Side-chain preferences of a minibinder against a Microbacterium SseB domain protein

The surface covered by the binder was largely helical, with exposed nonpolar side chains bordered by polar loops, a strand and the C-terminal tail. It belonged to an SseB protein N-terminal domain-containing protein from Microbacterium.

Target sequence: MSDAPVVEIAITRARQRQLTMQTVLWTMAASTLFVPSAEEPGESFANFRPVYFPKGGIEMLAVYSTPAAAGAVSQLAPWMVTLTGSQIVRMMPRDKGLVLNPGSTEGFDIEPEGLKVLREEISVHTS

Starting minibinder, 63 residues: SKIEKILKSSKSLLEALEKMQKLNSEDEIDEYFEIVEKAIKEYRKEYGKMSDDEFWEKKLKLN

Co-folded model of the target and the binder:
């Protein structure tokens, strides 16, 4: 019950129309998330080799709410990078989308244009 | 309140929400989401050009 990451709970409630989509995104931005990498990334992230899923000509960065959610992807990308959602969206390439928990009902995807707006929103609140 | 204290001790809404990620009961989870939605509404008033819910429904697709 209370063992699920709060971002998964946010998705469930949004599906039931009990939360706005913006609330889900801000919750993700504040959450600790897990990004599989095919290589050990190193201190400067020089070897960071994240997994992308294709969607309509766009590459979607695979991000997970727990390490276990990565499932079979961990076999291809065994190094797990721990970052907050805000760190991920700020560091990822601008032409890529993001998919949280691909294939899970406790997931979502967001395209590059939506990520641009999210970056702008989370940047306005701080110096 | 608990939330007011966290907001006052934080440099930003994002930092405050990061501090609220460890939740141990349904009551705490409900309070968290009420606070996030209230804070987003207050940020919308302050900035005057935050995106609306219709925009996000089009740009974010639940699985």
């Amino acid at each position: 019950m209370s063992d699920a990451p709060v971002v998964e709970i946010a998705i469930t409630r949004a599906r039931q129309r009990q939360l706005t989509m913006q609330t889900v995104l801000w919750t993700m931005a504040a959450s600790t998330l897990f990004v599989p990498s095919a290589e050990e990334p190193g201190e400067s992230f020089a070897n960071f080799r994240p997994v992308y899923f294709p969607k309509g000509g766009i590459e979607m960065l695979a991000v997970y709410s727990t390490p276990a959610a990565a499932g079979a992807v961990s076999q291809l990308a065994p190094w797990m990078v721990t970052l907050t959602g805000s760190q991920i969206v700020r560091m990822m390439p601008r032409d890529k989308g993001l998919v949280l928990n691909p294939g899970s009902t406790e997931g979502f995807d967001i395209e590059p244009e939506g990520l641009k707006v999210l970056r702008e929103e989370i940047s306005v609140h701080t110096s | 309140s608990k939330i007011e204290k966290i907001l006052k001790s934080s440099k930003s809404l994002l930092e405050a929400l990061e501090k609220m990620q460890k939740l141990n009961s349904e009551d705490e989870i409900d309070e968290y989401f009420e606070i996030v939605e209230k804070a987003i509404k207050e940020y919308r008033k302050e900035y005057g050009k935050m995106s609306d819910d219709e925009f996000w429904e089009k740009k974010l697709k639940l699985n």

The binder's second and third helices lay across target V6, T23, W26 and A30. Its fourth helix met target G114 and V117, and a short terminal strand paired with the backbone at target D109. All structures were modelled, and effects on binding were computed from those models rather than measured. Each candidate was made from, and compared with, the best design so far, called the template.

The mutation S12Y, in the loop before the second helix, was predicted to be harmless. Serine had rested against target H125, and tyrosine did the same, so the larger ring found no additional partner. The starting design remained the template.

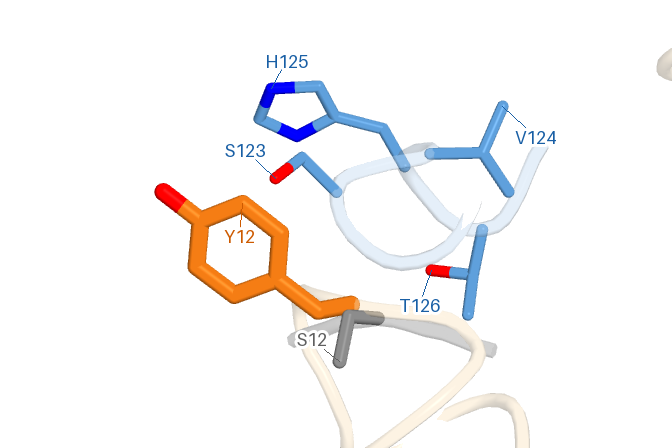
S12Y beside target S123, V124, H125 and T126, with the old side chain in gray, the new one in orange and target residues in blue. Only one of the repeated predictions is pictured each time, with dashes for its possible hydrogen bonds; a bond that most other predictions lack is treated as absent in the text.

K49F, in the loop after the third helix, was expected to help. Lysine had made no lasting contact, whereas phenylalanine lay against target E121 and V124, probably covering the valine and the nonpolar stem of the glutamate. This candidate became the template.

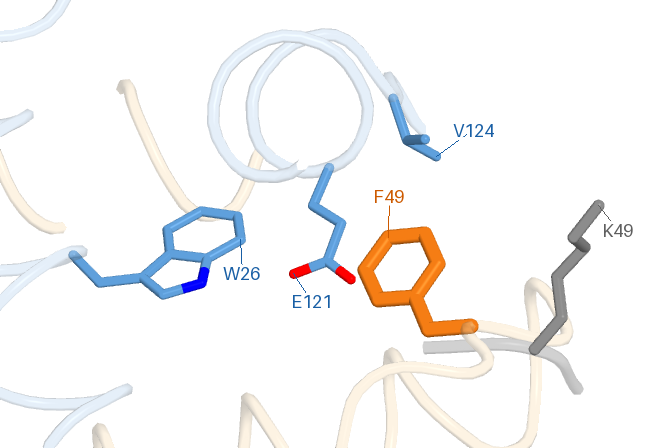
K49F with target W26, E121 and V124.

In the second helix, Q21Y was predicted to be harmful. Tyrosine kept the contact with target A30, reached V6 and hydrogen-bonded to T27, but gave up the glutamine's bond to S31. Binder Y32 also lost its bond to target T27, and binder E26 its salt bridge to target R13, suggesting that the ring displaced more than it supplied.

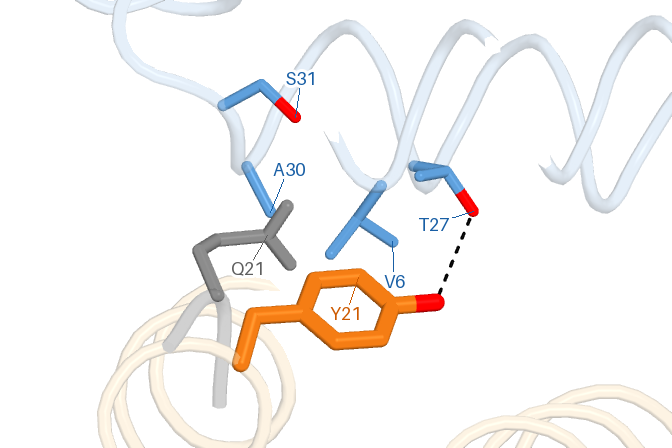
Q21Y among target V6, T27, A30 and S31.

Y32W, in the third helix, was expected to hurt severely. Tyrosine had touched target V6 and T27 and hydrogen-bonded to the latter, while tryptophan held no stable contact. The site appeared to suit a smaller ring bearing a hydroxyl.

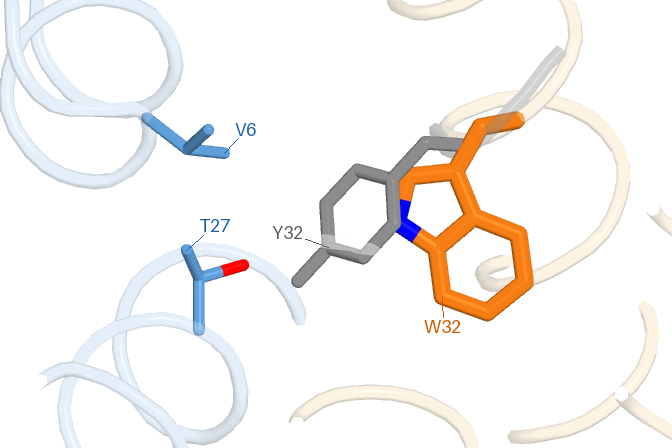
Y32W with target V6 and T27.

The pair Y47K/K59Y was predicted to be harmless. In the third helix, K47 retained the tyrosine's contact with target T126 but lost V124. In the fourth, Y59 kept target G114, added E113 and formed a backbone hydrogen bond with E111. Gains and losses may have cancelled, and the template was retained.

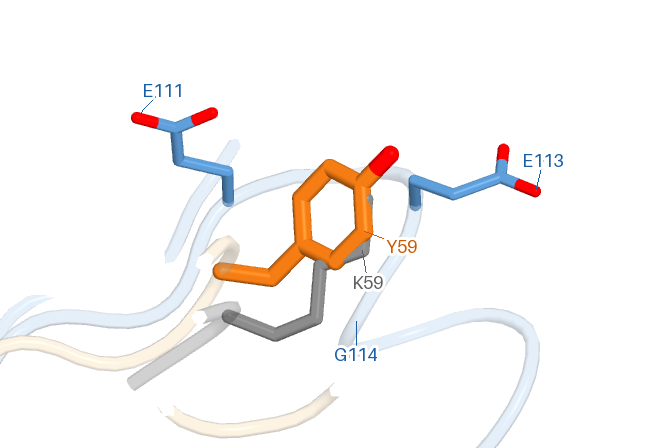
K59Y near target E111, E113 and G114.

E18Q, in the second helix, was expected neither to help nor to hurt. Both side chains leaned on target A30, a contact that apparently had no need of a negative charge. The mutation was not kept.

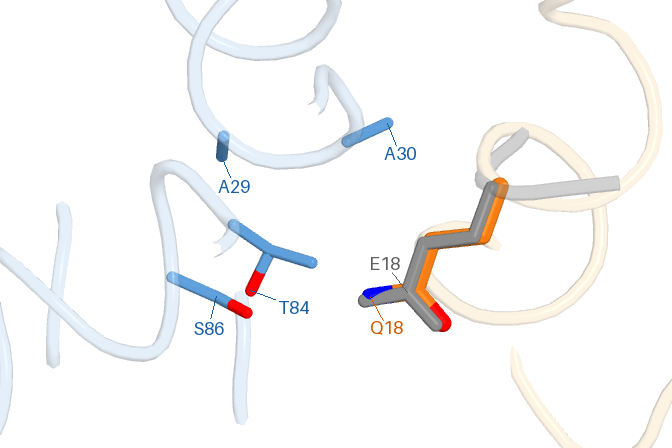
E18Q with target A29, A30, T84 and S86.

On the binder's strand, K61R was predicted to be harmless. Either residue hydrogen-bonded to target D109 from backbone to backbone, an interaction that should depend little on which basic side chain is present. The template stayed as it was.

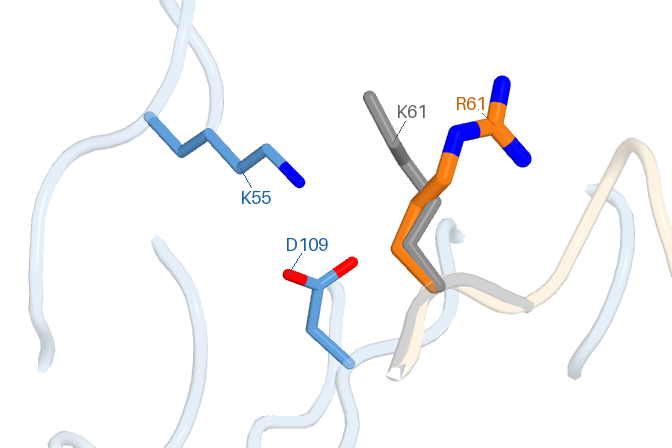
K61R beside target K55 and D109.

Together, E37Q/L60W were expected to hurt. In the third helix, glutamine still touched target L19 and T23 but lost the glutamate's hydrogen bonds to T23 and to T20, including its backbone. On the strand, tryptophan kept target M21 and F108 while exchanging L25 for I110. A carboxylate is well suited to accepting bonds from hydroxyls and backbone amides, so its removal was a plausible cause, although neither mutation was examined alone.

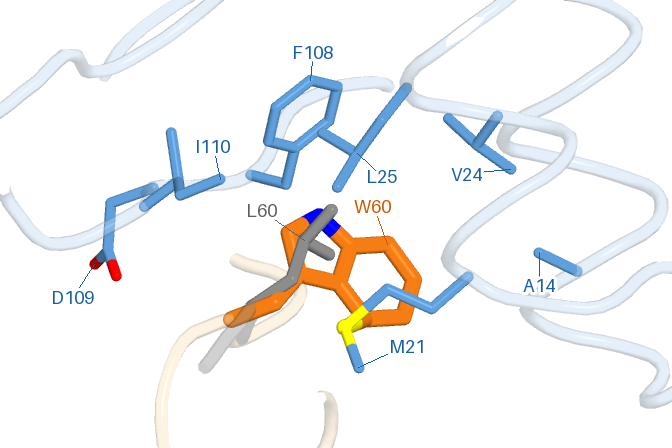
L60W among target M21, L25, F108 and I110.

S12L, in the loop before the second helix, was predicted to be very harmful. In this template serine only grazed target V124, H125 and T126, and leucine made no persistent contact. Nearby, binder L14 lost target A29 and S86, and binder Q21 lost target A30, suggesting a shifted helix. Since tyrosine had been tolerated here, size alone was an unlikely cause, and the contacts left the severity unexplained.

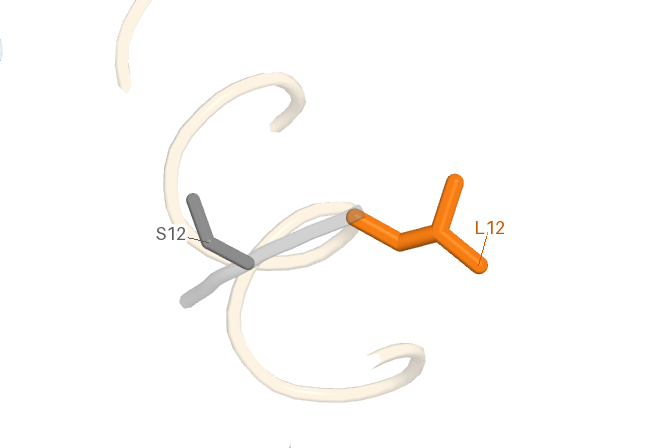
S12L, with the old binder superimposed on the new pose.

The combination I40V/K59L was expected to hurt. In the third helix, the shorter valine kept target Q22 and W26 but no longer reached T23. L59 retained target G114 and gained E113 and a backbone bond to E111, as the tolerated tyrosine had. That resemblance pointed toward the valine as the cause without isolating it.

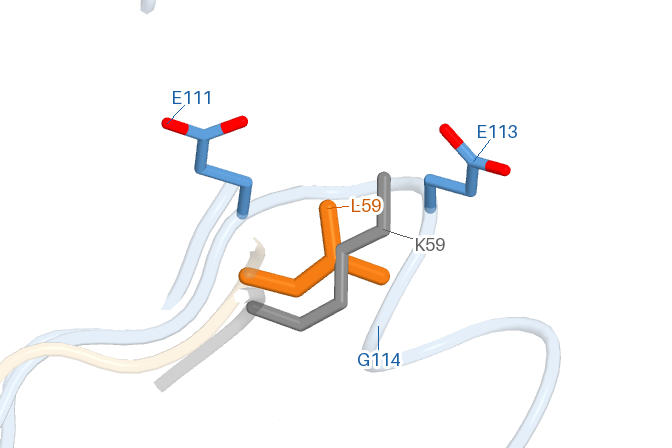
K59L with target E111, E113 and G114.

L62D, on the strand, was predicted to be harmful. Leucine had nestled against target R15 and M21, whereas aspartate engaged neither, despite the arginine's opposite charge. Binder W56 and L60 also lost target L118 and L25, respectively. The position seemed to need nonpolar bulk, perhaps to keep this end of the binder seated.

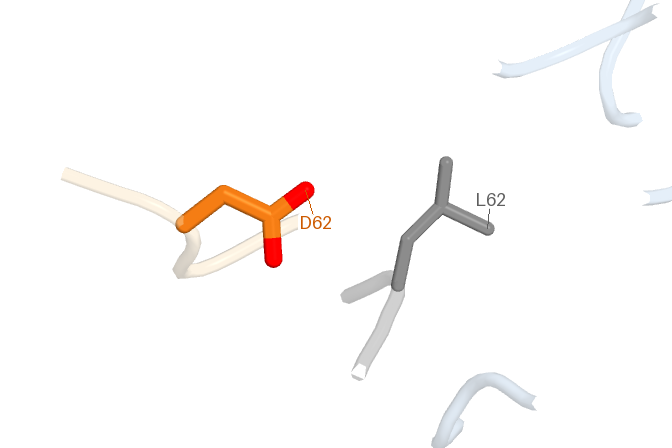
L62D, with the old binder overlaid on the new pose.

N24M/I40L was predicted to be helpful. In the loop after the second helix, methionine reached target V6, where asparagine had lacked a regular partner, and binder L23 relinquished that contact. Leucine at position 40 met target Q22, T23 and W26, just as isoleucine had. Elsewhere, binder S10 and Q21 gained hydrogen bonds to target T126 and T27, while binder E26 lost its salt bridge to target R13. Better coverage of V6 or a better-fitting leucine could have contributed, and both mutations entered the template.

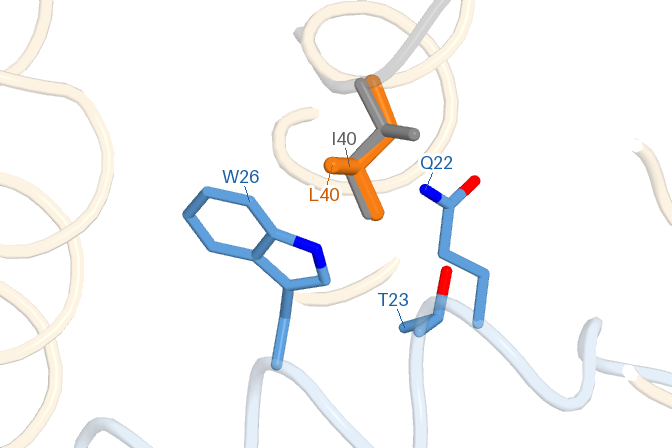
I40L against target Q22, T23 and W26.

L62F, on the strand, was expected to be harmless. Phenylalanine preserved the leucine's contacts with target A14, R15 and M21 and extended to I11. The site evidently had room for a larger nonpolar group, but the extra reach brought no clear advantage, and leucine was kept.

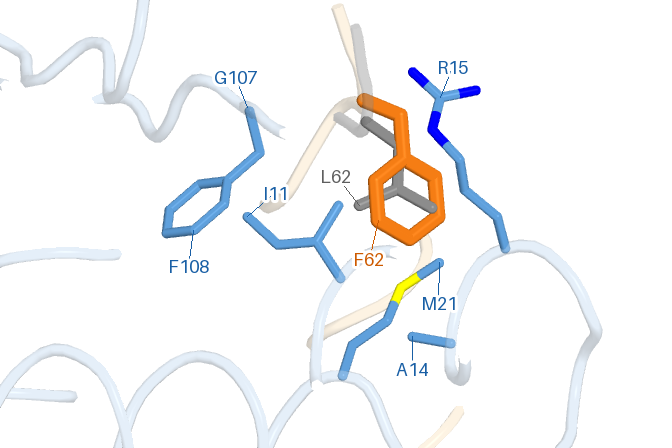
L62F among target I11, A14, R15 and M21.

The candidate L40V/L62I was predicted to be harmful. Isoleucine at position 62 kept target A14, R15 and M21, but valine at position 40 held only W26, losing Q22 and T23. Hydrogen bonds from the backbone of binder S10 and K11 to target T126 also disappeared. Valine again looked too short, though the branching of I62 could have played a part.

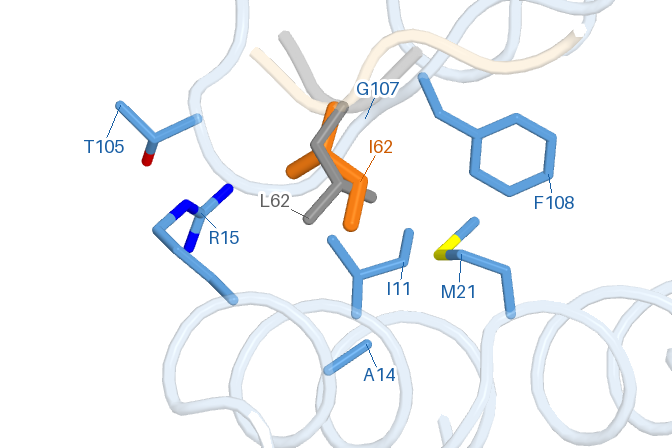
L62I with target I11, A14, R15 and M21.

In the third helix, D30Y/V36Q was expected to hurt greatly. Tyrosine replaced the aspartate's salt bridge to target R13 with simple contact, and hydrogen-bonded to the backbone of target Q18. Glutamine only brushed target T23, which valine had pressed against, and the binder's backbone bonds to target T126 were lost. Either the missing charge pair or a polar group in a snug site might have been responsible.

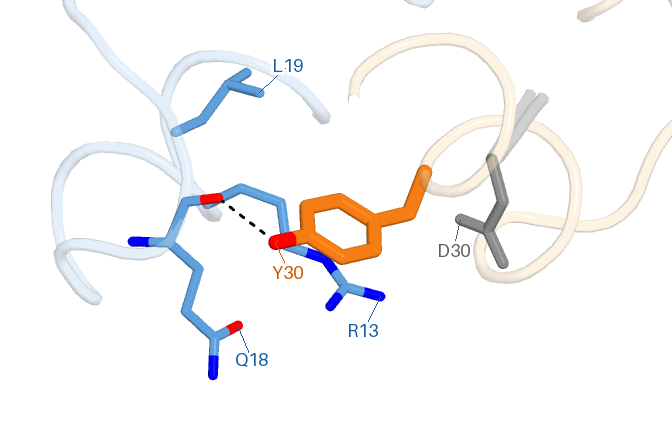
D30Y beside target R13, Q18 and L19.

L17W, in the second helix, was predicted to be harmful. Both residues lay against target W26, but binder L14 gained that tryptophan and lost target S86, while binder S10 and K11 lost hydrogen bonds to target T126. The bulkier ring may have disturbed its neighbours without finding a new partner itself.

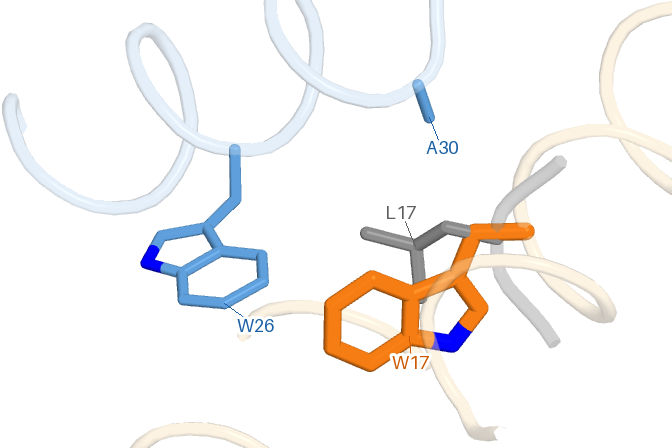
L17W with target W26 and A30.

M50K, in the loop after the third helix, was expected to help. Neither residue touched the target consistently in this setting, and the only gain was between binder K59 and target G114, so the contacts did not readily explain the result. Lysine may have suited an exposed loop better than methionine. The mutation was carried forward.

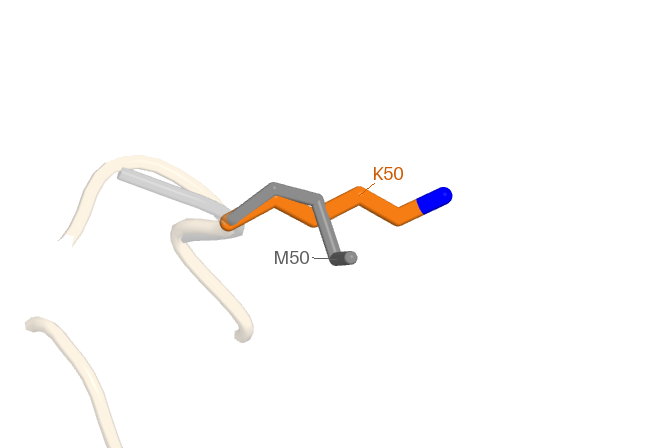
M50K in its binder loop.

In the fourth helix, K59R was predicted to be harmless. Arginine maintained the lysine's salt bridge to target E113 and its contact with G114, so the two basic residues seemed interchangeable. The template was unchanged.

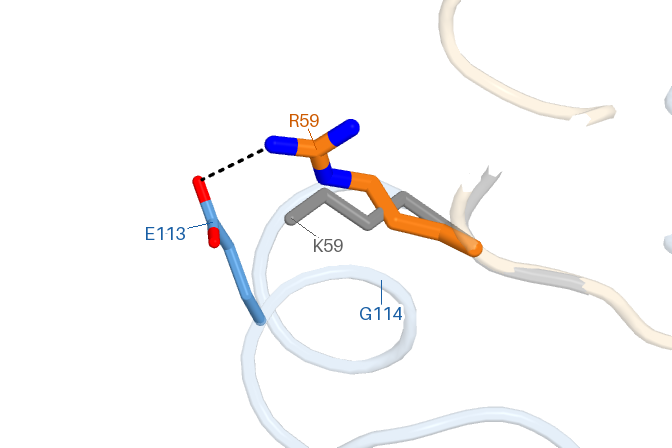
K59R near target E113 and G114.

The best design overall carried N24M/I40L/K49F/M50K. It was predicted to be far better than the starting design, and its interface was modelled with confidence.

Final sequence: SKIEKILKSSKSLLEALEKMQKLMSEDEIDEYFEIVEKALKEYRKEYGFKSDDEFWEKKLKLN

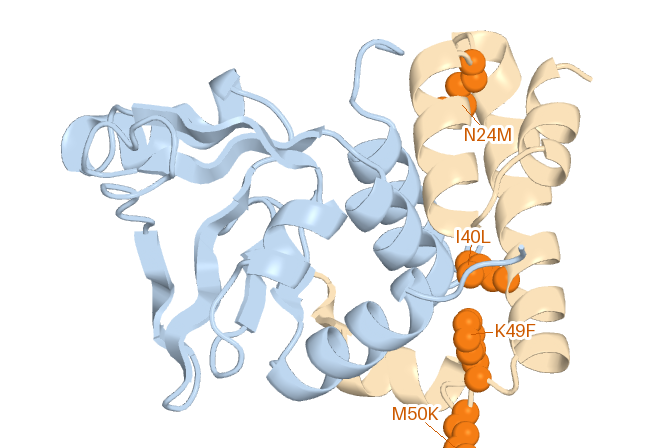
The final complex, with the target in pale blue, the binder in pale orange and side chains that differ from the start as orange spheres.

The predictions favored a broad nonpolar interface supported by well-placed hydrogen bonds. Binder L13, L14, F33 and W56 supplied much of that surface in the models, although none was varied. Among the varied positions, the preferred residues were phenylalanine at 49 against target E121 and V124, leucine at 17 against target W26, and leucine or phenylalanine at 62 against target R15 and M21. Methionine at 24 and leucine at 40 were favored as a pair, and lysine at 50 without a direct contact. Binder Q21 and Y32, hydrogen-bonded to target S31 and T27, were best preserved. The same probably held for binder D30, V36, E37 and L60, though that evidence came only from paired mutations. Binder positions 18, 59 and 61 accepted conservative substitutions.

The predictions disfavored bulkier aromatic residues at binder positions 17, 21 and 32, leucine at 12, aspartate at 62 and, less certainly, valine at 40. In general, they favored extending nonpolar contact from the loops flanking the third helix while leaving the closely fitted helical contacts intact.